# Recognition of RsfS by an antibody Fv

The surface of ribosomal silencing factor RsfS covered by this antibody Fv joined a patch of β-strand to short helices and their neighboring loops. Aromatic and aliphatic side chains lay among charged ones. The target came from Gemmatimonadota.

Target sequence: MAERPPSPGESIARRAAALASDMKANDILVLDLRGVTDMTDFFVIASGTSDTHVRAVAEHIQAGLKDGGVSTTMTEGLTQGRWALLDYAHTVIHVFHPTLRQYYQLERLWGDATPVPLNTEATQGAR

Starting Fv: VH: EVQLQESGAELMKPGASVKISCKATGYVRRLALVEWIKQRPGHSLEWIGEIFPKFNRPYYNEKVKGKVTFTADASSNTAYMQLSSLTSEDSAVYYCARREEDETYWGQGTTLTVSS VL: DIELTQSPATLSVTPGDSVSLSCRASQSVSNFLHWYQQKSHESPRLLIKYASTLDSGIPSRFSGSGSGTDFTLSINSVETEDFGVYFCQQVYGSHSTFGGGTKLDIK

In silico complex, binder last:
Amino acid sequence: MAERPPSPGESIARRAAALASDMKANDILVLDLRGVTDMTDFFVIASGTSDTHVRAVAEHIQAGLKDGGVSTTMTEGLTQGRWALLDYAHTVIHVFHPTLRQYYQLERLWGDATPVPLNTEATQGAR
Amino acid sequence: EVQLQESGAELMKPGASVKISCKATGYVRRLALVEWIKQRPGHSLEWIGEIFPKFNRPYYNEKVKGKVTFTADASSNTAYMQLSSLTSEDSAVYYCARREEDETYWGQGTTLTVSS
Amino acid sequence: DIELTQSPATLSVTPGDSVSLSCRASQSVSNFLHWYQQKSHESPRLLIKYASTLDSGIPSRFSGSGSGTDFTLSINSVETEDFGVYFCQQVYGSHSTFGGGTKLDIK
Repeated sequence: MAERPPSPGESIARRAAALASDMKANDILVLDLRGVTDMTDFFVIASGTSDTHVRAVAEHIQAGLKDGGVSTTMTEGLTQGRWALLDYAHTVIHVFHPTLRQYYQLERLWGDATPVPLNTEATQGAR
Repeated sequence: EVQLQESGAELMKPGASVKISCKATGYVRRLALVEWIKQRPGHSLEWIGEIFPKFNRPYYNEKVKGKVTFTADASSNTAYMQLSSLTSEDSAVYYCARREEDETYWGQGTTLTVSS
Repeated sequence: DIELTQSPATLSVTPGDSVSLSCRASQSVSNFLHWYQQKSHESPRLLIKYASTLDSGIPSRFSGSGSGTDFTLSINSVETEDFGVYFCQQVYGSHSTFGGGTKLDIK
């Protein structure tokens, strides 16, 4: 085993991506923001297919992380299912309605960030 | 439900800087996108860029490199655009547009005149 | 950048006529295209979002169609209040862009 354990943010981000994949979220992306900004260490960005699906994906992530002993510090937009934001301090998770994923293109603001490789069979979105 | 109020008209000399504000009032949501749009008289609309106030993180049109700076104060629901090194090419009406989920709100426009 | 070409540049009509305004994108923007109306000395007014969805409060005589590169704004039975300039905007690319506009003149 490597002597360097994964950071809390990286561990949360990878689990959140897997939980989003369990719920069939699309276009799942994890960005490493360390050295890019001080706001947080990781972003997880995923798309649902509808407002109902966005809410379901976000709730599944919350429940799964809570089962692992991790609770969110703040949530926004969960009820509306358009842009759900789950804040875990070192990781911020975004689940978008597909229309707003394309409209906002939040990830382009962080074009100098490094994508975290994910299991392509479980979490990689096409396109 | 949301109203956007921009700062008033500005008359500026070449080489100066100006800061235009866009304040949102009413039933304002915290997750929003603010866009800035330029319109010269008799011309089409030009997208200058955007900012997400939650992250205070701007994204600019390549064509405005070094000309504009966006900031935001989430606590006052106000976005700002600063224009530097003004020239006559900067004379235009500047609009802010706020996107909240599927709703879009426009400011009234700020007329900037740069006289030689 | 994705260029939007609007045609015609000017269209003169009599109230009651039905008209179609064209917006063509230089590459596909899927359905991520909005239509605006702008009257003299006013802010743009959103009419159609995502190619075909009417914004709240917009009269049903306005409709939008198209996908990909070719988009149409239709006005069925033009009214005198409809004169002004109409712009399309794409929100698909990394930089949003607007078309050059179509001026609708009422005879």

Every structure here was predicted, and every verdict on binding was computed from those models rather than measured. Numbering runs sequentially along each chain, not by an antibody convention. Binder residues carry VH or VL, and unmarked residues belong to the target. Each trial was compared with the parent, the best design up to that point.

## The VH CDR-H2 face and its neighbors

Trial 1 made VH F52T, replacing a ring that lay against W83, Y104, L106 and L109. The predicted effect was strongly negative. No reliable pose emerged, so new contacts could not be assigned. A small polar side chain probably could not cover this hydrophobic patch.

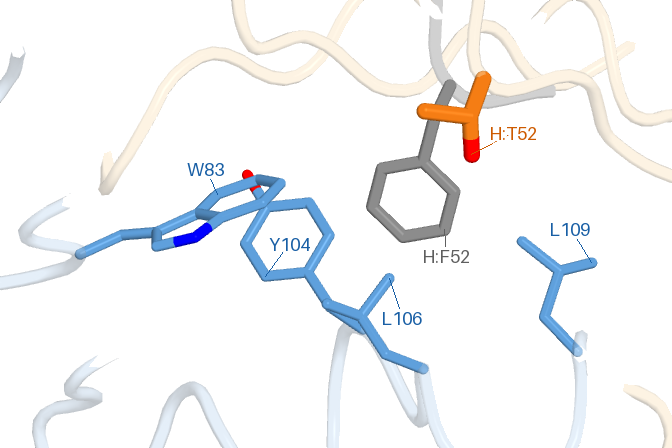
VH F52T beside W83, Y104, L106 and L109, with the old side chain gray, the new one orange and target residues blue. The close-ups each come from a single predicted structure, whose polar contacts are dashed; only those that persist from model to model count as bonds in the text.

Trial 2 combined VH R57A + Y59E. The arginine had formed a salt bridge with D112, hydrogen-bonded to the L109 backbone and rested on L109 and W110, while the tyrosine had covered R108 and L109. The pair had a negative predicted effect. Alanine retained the nonpolar contacts but neither polar link, and glutamate only grazed L109. Either loss could have been responsible.

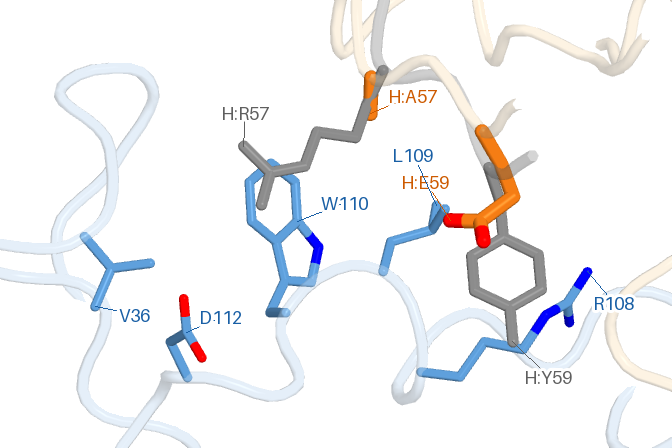
VH R57A + Y59E with R108, L109, W110 and D112.

Trial 3 introduced VH R30T + K54R. The arginine had only skimmed M74 and E76, and the lysine had formed a salt bridge with E76. The predicted effect was positive, and this design became the parent. VH T30 hydrogen-bonded to E76 through both backbone and side chain, while VH R54 paired with D87. Giving each acid its own partner may have helped, although neither change was tested alone.

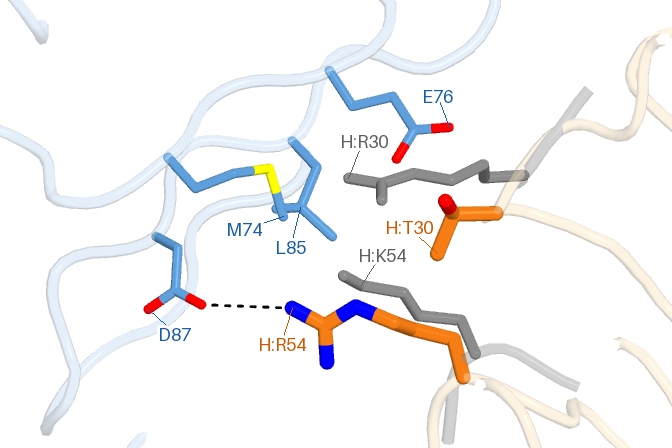
VH R30T + K54R with M74, E76, L85 and D87.

## CDR-H3 and the edge at R108

In trial 4, VH E100Y replaced a glutamate that had little contact beyond brushing Y104. The predicted effect proved strongly negative. Tyrosine made only glancing contact with G77, W83 and Y104, and VH E101 now met L100. These contacts did not explain so large a setback.

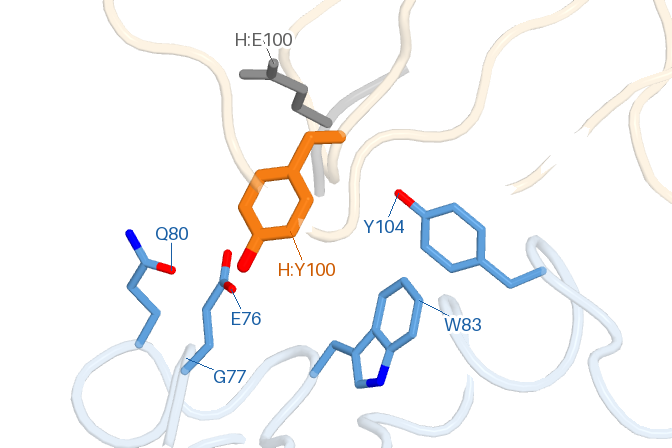
VH E100Y near G77, W83 and Y104.

Trial 5 made VH Y59H on its own, where tyrosine had spanned R108 and L109. Here the predicted effect was negative. Histidine kept L109 but lost R108, suggesting that the smaller ring covered this edge less well.

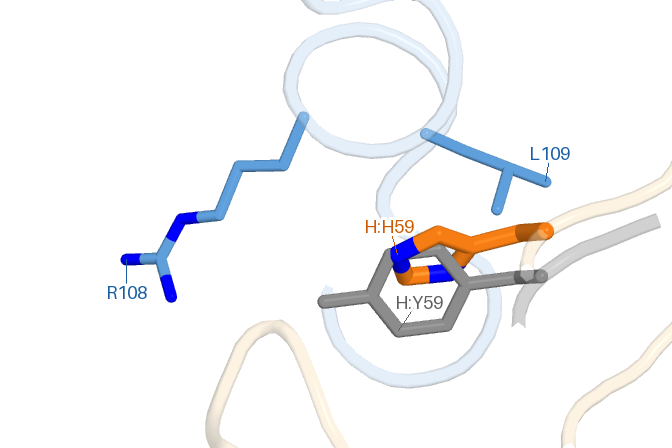
VH Y59H beside R108 and L109.

Trial 6, VH D102Q, exchanged the salt-bridge partner of R82 for a neutral amide. A large negative effect was predicted. Glutamine merely brushed T99 and L100. VL F32 also lost T99, and CDR-L3 lost backbone hydrogen bonds to Q102 and Q105. The charge pair may therefore have helped position both chains.

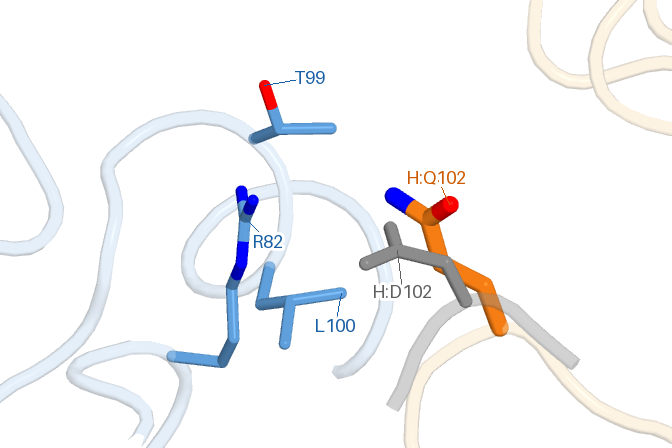
VH D102Q with R82, T99 and L100.

## The aromatic patch and the helix at T99

Trial 7 brought together VH F55Y + VH E101Y + VL F32Y. VH F55 had contacted F43, H94 and W110. VH E101 had leaned on R82 and made a backbone hydrogen bond to Y104, and VL F32 had touched T99 and Q102. Together they had a positive predicted effect, and all were carried forward.

VH Y55 lay against M39, F43 and W110, and VH Y101 reached W83 while keeping its backbone bond. VL Y32 added contact with Y103 and a hydrogen bond to the T99 backbone. Tyrosine's combination of ring and hydroxyl plausibly suited these partly polar margins, but the credit could not be divided.

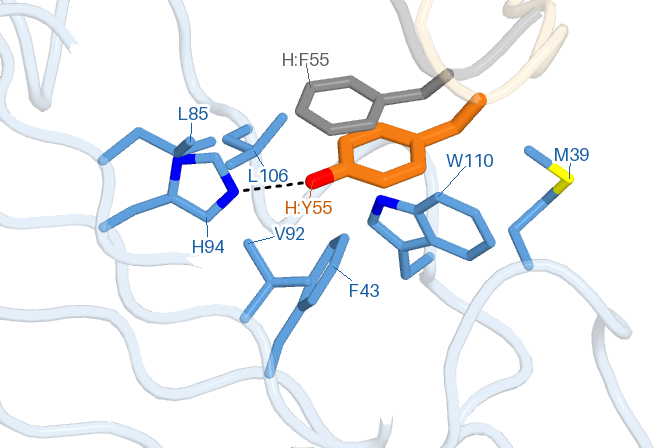
VH F55Y with M39, F43, H94 and W110.

Trial 8 paired VH T30I + R99P. Threonine had hydrogen-bonded to E76, and arginine had lain along Y103 and Y104, bonding to the Y103 backbone. The predicted effect was negative by a wide margin. Isoleucine gained M74 but kept only the backbone bond to E76. Proline still touched Y103, with a backbone bond to Y104 instead, and VH Y101 lost W83. Lost side-chain hydrogen bonds or a proline-constrained loop could have accounted for the decline.

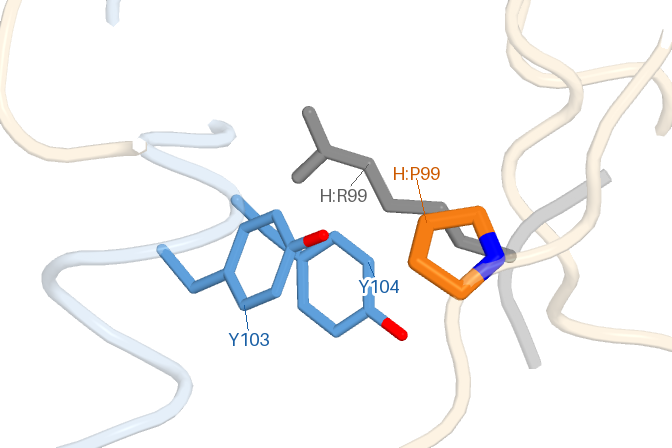
VH R99P beside Y103 and Y104.

Trial 9 tested VH A32V + F52W. Alanine had scarcely reached W83, whereas phenylalanine sat against W83, L106 and L109. The combination's predicted effect was negative. Valine remained peripheral, and tryptophan extended to F43, H94 and W110, but VL H34 lost its hydrogen bond and packing with Y103. Added bulk may have shifted the Fv, trading contacts in one place for those in another.

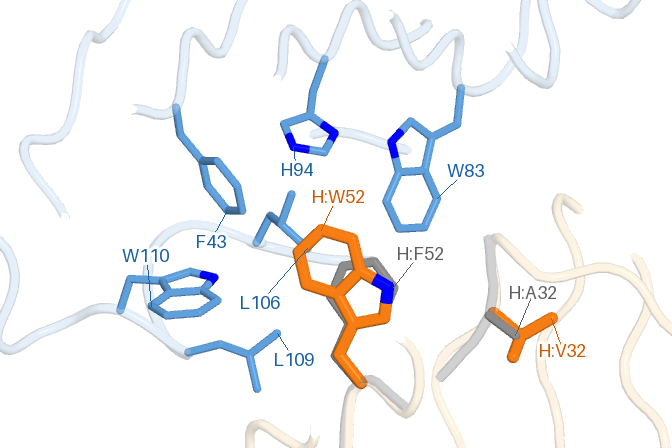
VH A32V + F52W with F43, W83, H94, L106, L109 and W110.

In trial 10, VL Y32R replaced the tyrosine that touched T99, Q102 and Y103 and bonded to the T99 backbone. The predicted effect was sharply negative. Arginine retained only Q102, and VL H34 and VL Y50 both lost Y103. A flexible, charged side chain seemed a poor substitute for a ring against this uncharged stretch of helix.

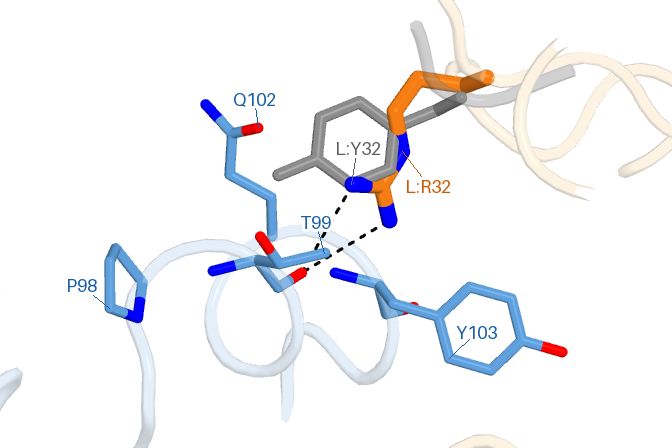
VL Y32R with T99, Q102 and Y103.

## Packing around W83 and Y103

Trial 11 made VH L33F, where leucine had contacted only Y104. This change had a positive predicted effect and entered the parent. Phenylalanine reached W83, L106 and L109 as well, probably filling out the hydrophobic patch beside VH F52. The gain came despite VH R99 lying close to the similarly charged R108.

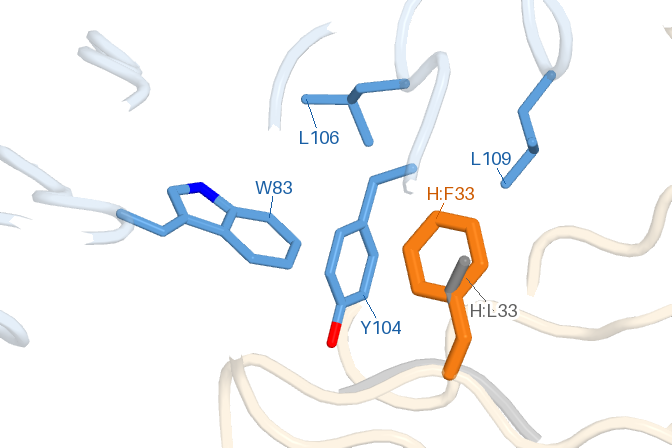
VH L33F with W83, Y104, L106 and L109.

Trial 12 combined VH F33L + F52Y. Both rings had contacted W83, L106 and L109, with VH F33 also meeting Y104 and VH F52 meeting W110. The predicted effect came out negative. Leucine again touched only Y104. Tyrosine gained packing and a hydrogen bond to that residue's backbone but lost W110. Undoing the previous gain may have been enough, so the hydroxyl's own contribution remained uncertain.

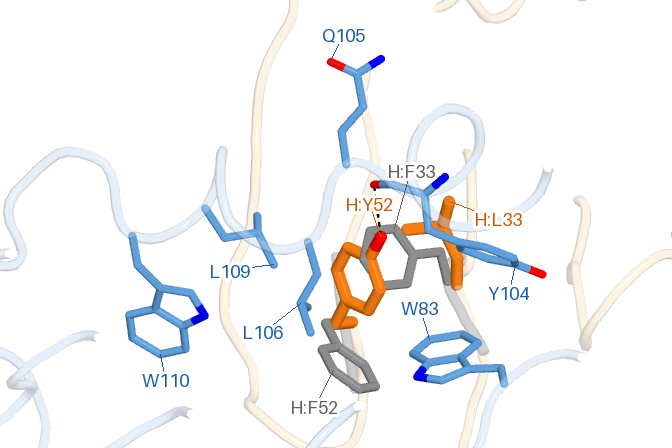
VH F33L + F52Y with W83, Y104, L106, L109 and W110.

Trial 13, VL Y50F, removed the hydroxyl from a ring resting on T99 and Y103. The predicted effect was essentially neutral, and the parent was retained. Phenylalanine preserved both contacts, suggesting that the hydroxyl contributed little.

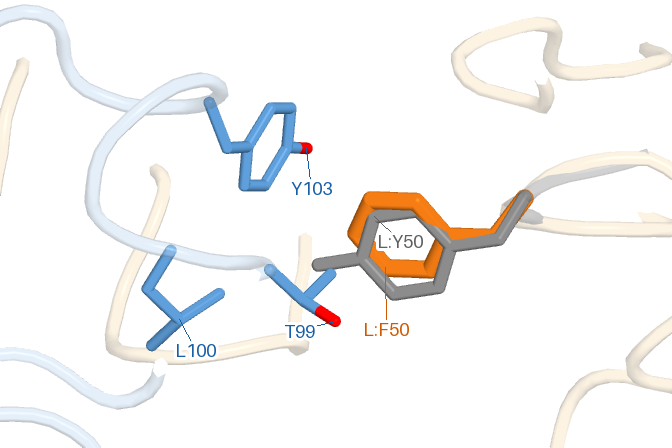
VL Y50F beside T99, L100 and Y103.

Trial 14 introduced VH Y55W + Y59W. The first tyrosine had covered M39, F43 and W110, and the second R108 and L109. A negative effect was predicted. The tryptophans kept those partners, and VH W55 added L85 and H94. However, VH F33 lost L106 and VL G93 lost its backbone bond to R108. One or both larger rings may have displaced neighboring contacts.

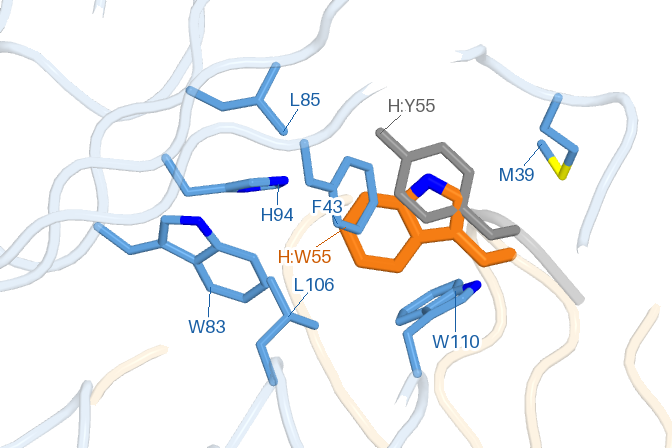
VH Y55W with M39, F43, L85, H94 and W110.

Trial 15 made VH F52L, replacing the ring set against W83, L106, L109 and W110. Its predicted effect was negative. Leucine held only L109, and although VH Y55 gained a hydrogen bond to H94, VL Y32 lost its bond to T99. Hydrophobicity alone apparently could not replace the ring's breadth and shape.

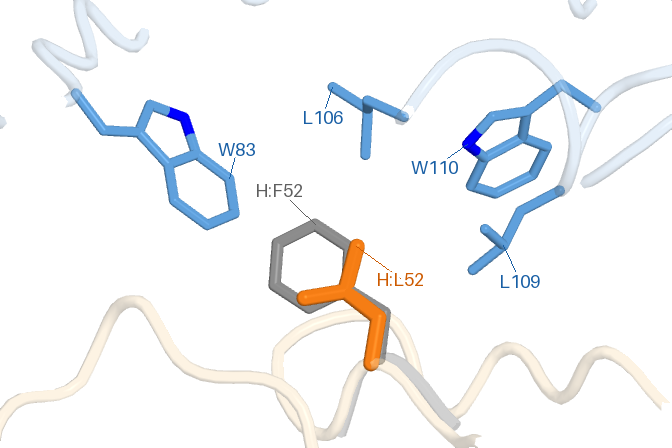
VH F52L with W83, L106, L109 and W110.

## The assembled interface

The best design came from trial 11 and carried VH R30T + L33F + K54R + F55Y + E101Y together with VL F32Y. Its predicted binding was far better than that of the starting Fv, and its interface was modelled with confidence.

Final Fv: VH: EVQLQESGAELMKPGASVKISCKATGYVRTLAFVEWIKQRPGHSLEWIGEIFPRYNRPYYNEKVKGKVTFTADASSNTAYMQLSSLTSEDSAVYYCARREYDETYWGQGTTLTVSS VL: DIELTQSPATLSVTPGDSVSLSCRASQSVSNYLHWYQQKSHESPRLLIKYASTLDSGIPSRFSGSGSGTDFTLSINSVETEDFGVYFCQQVYGSHSTFGGGTKLDIK

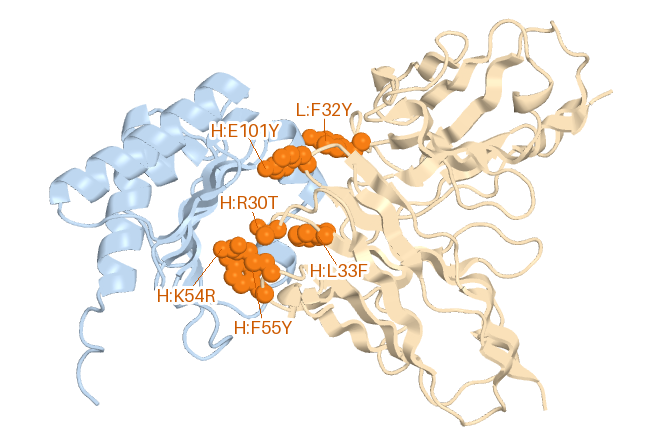
The final complex, with the target pale blue, the binder pale orange and side chains that differ from the start as orange spheres.

The predictions favored phenylalanines at VH 33 and VH 52 over the patch formed by W83, Y104, L106 and L109. Around it they favored tyrosines at VH 55, VH 59, VH 101 and VL 32, while either tyrosine or phenylalanine served at VL 50. The preferred polar rim placed VH T30 at E76, VH R54 at D87, VH R57 at D112 and VH D102 at R82, with VH R99 bonding to the Y103 backbone. Several of these preferences rested only on combined changes.

The single changes to avoid, by these predictions, were smaller side chains at VH 52 or VH 59, loss of the charge at VH 102, tyrosine at VH 100 and arginine at VL 32. Designs with tryptophan in CDR-H2 or proline at VH 99 were also disfavored. Extra contacts were no guarantee of predicted gain when they came at the expense of others.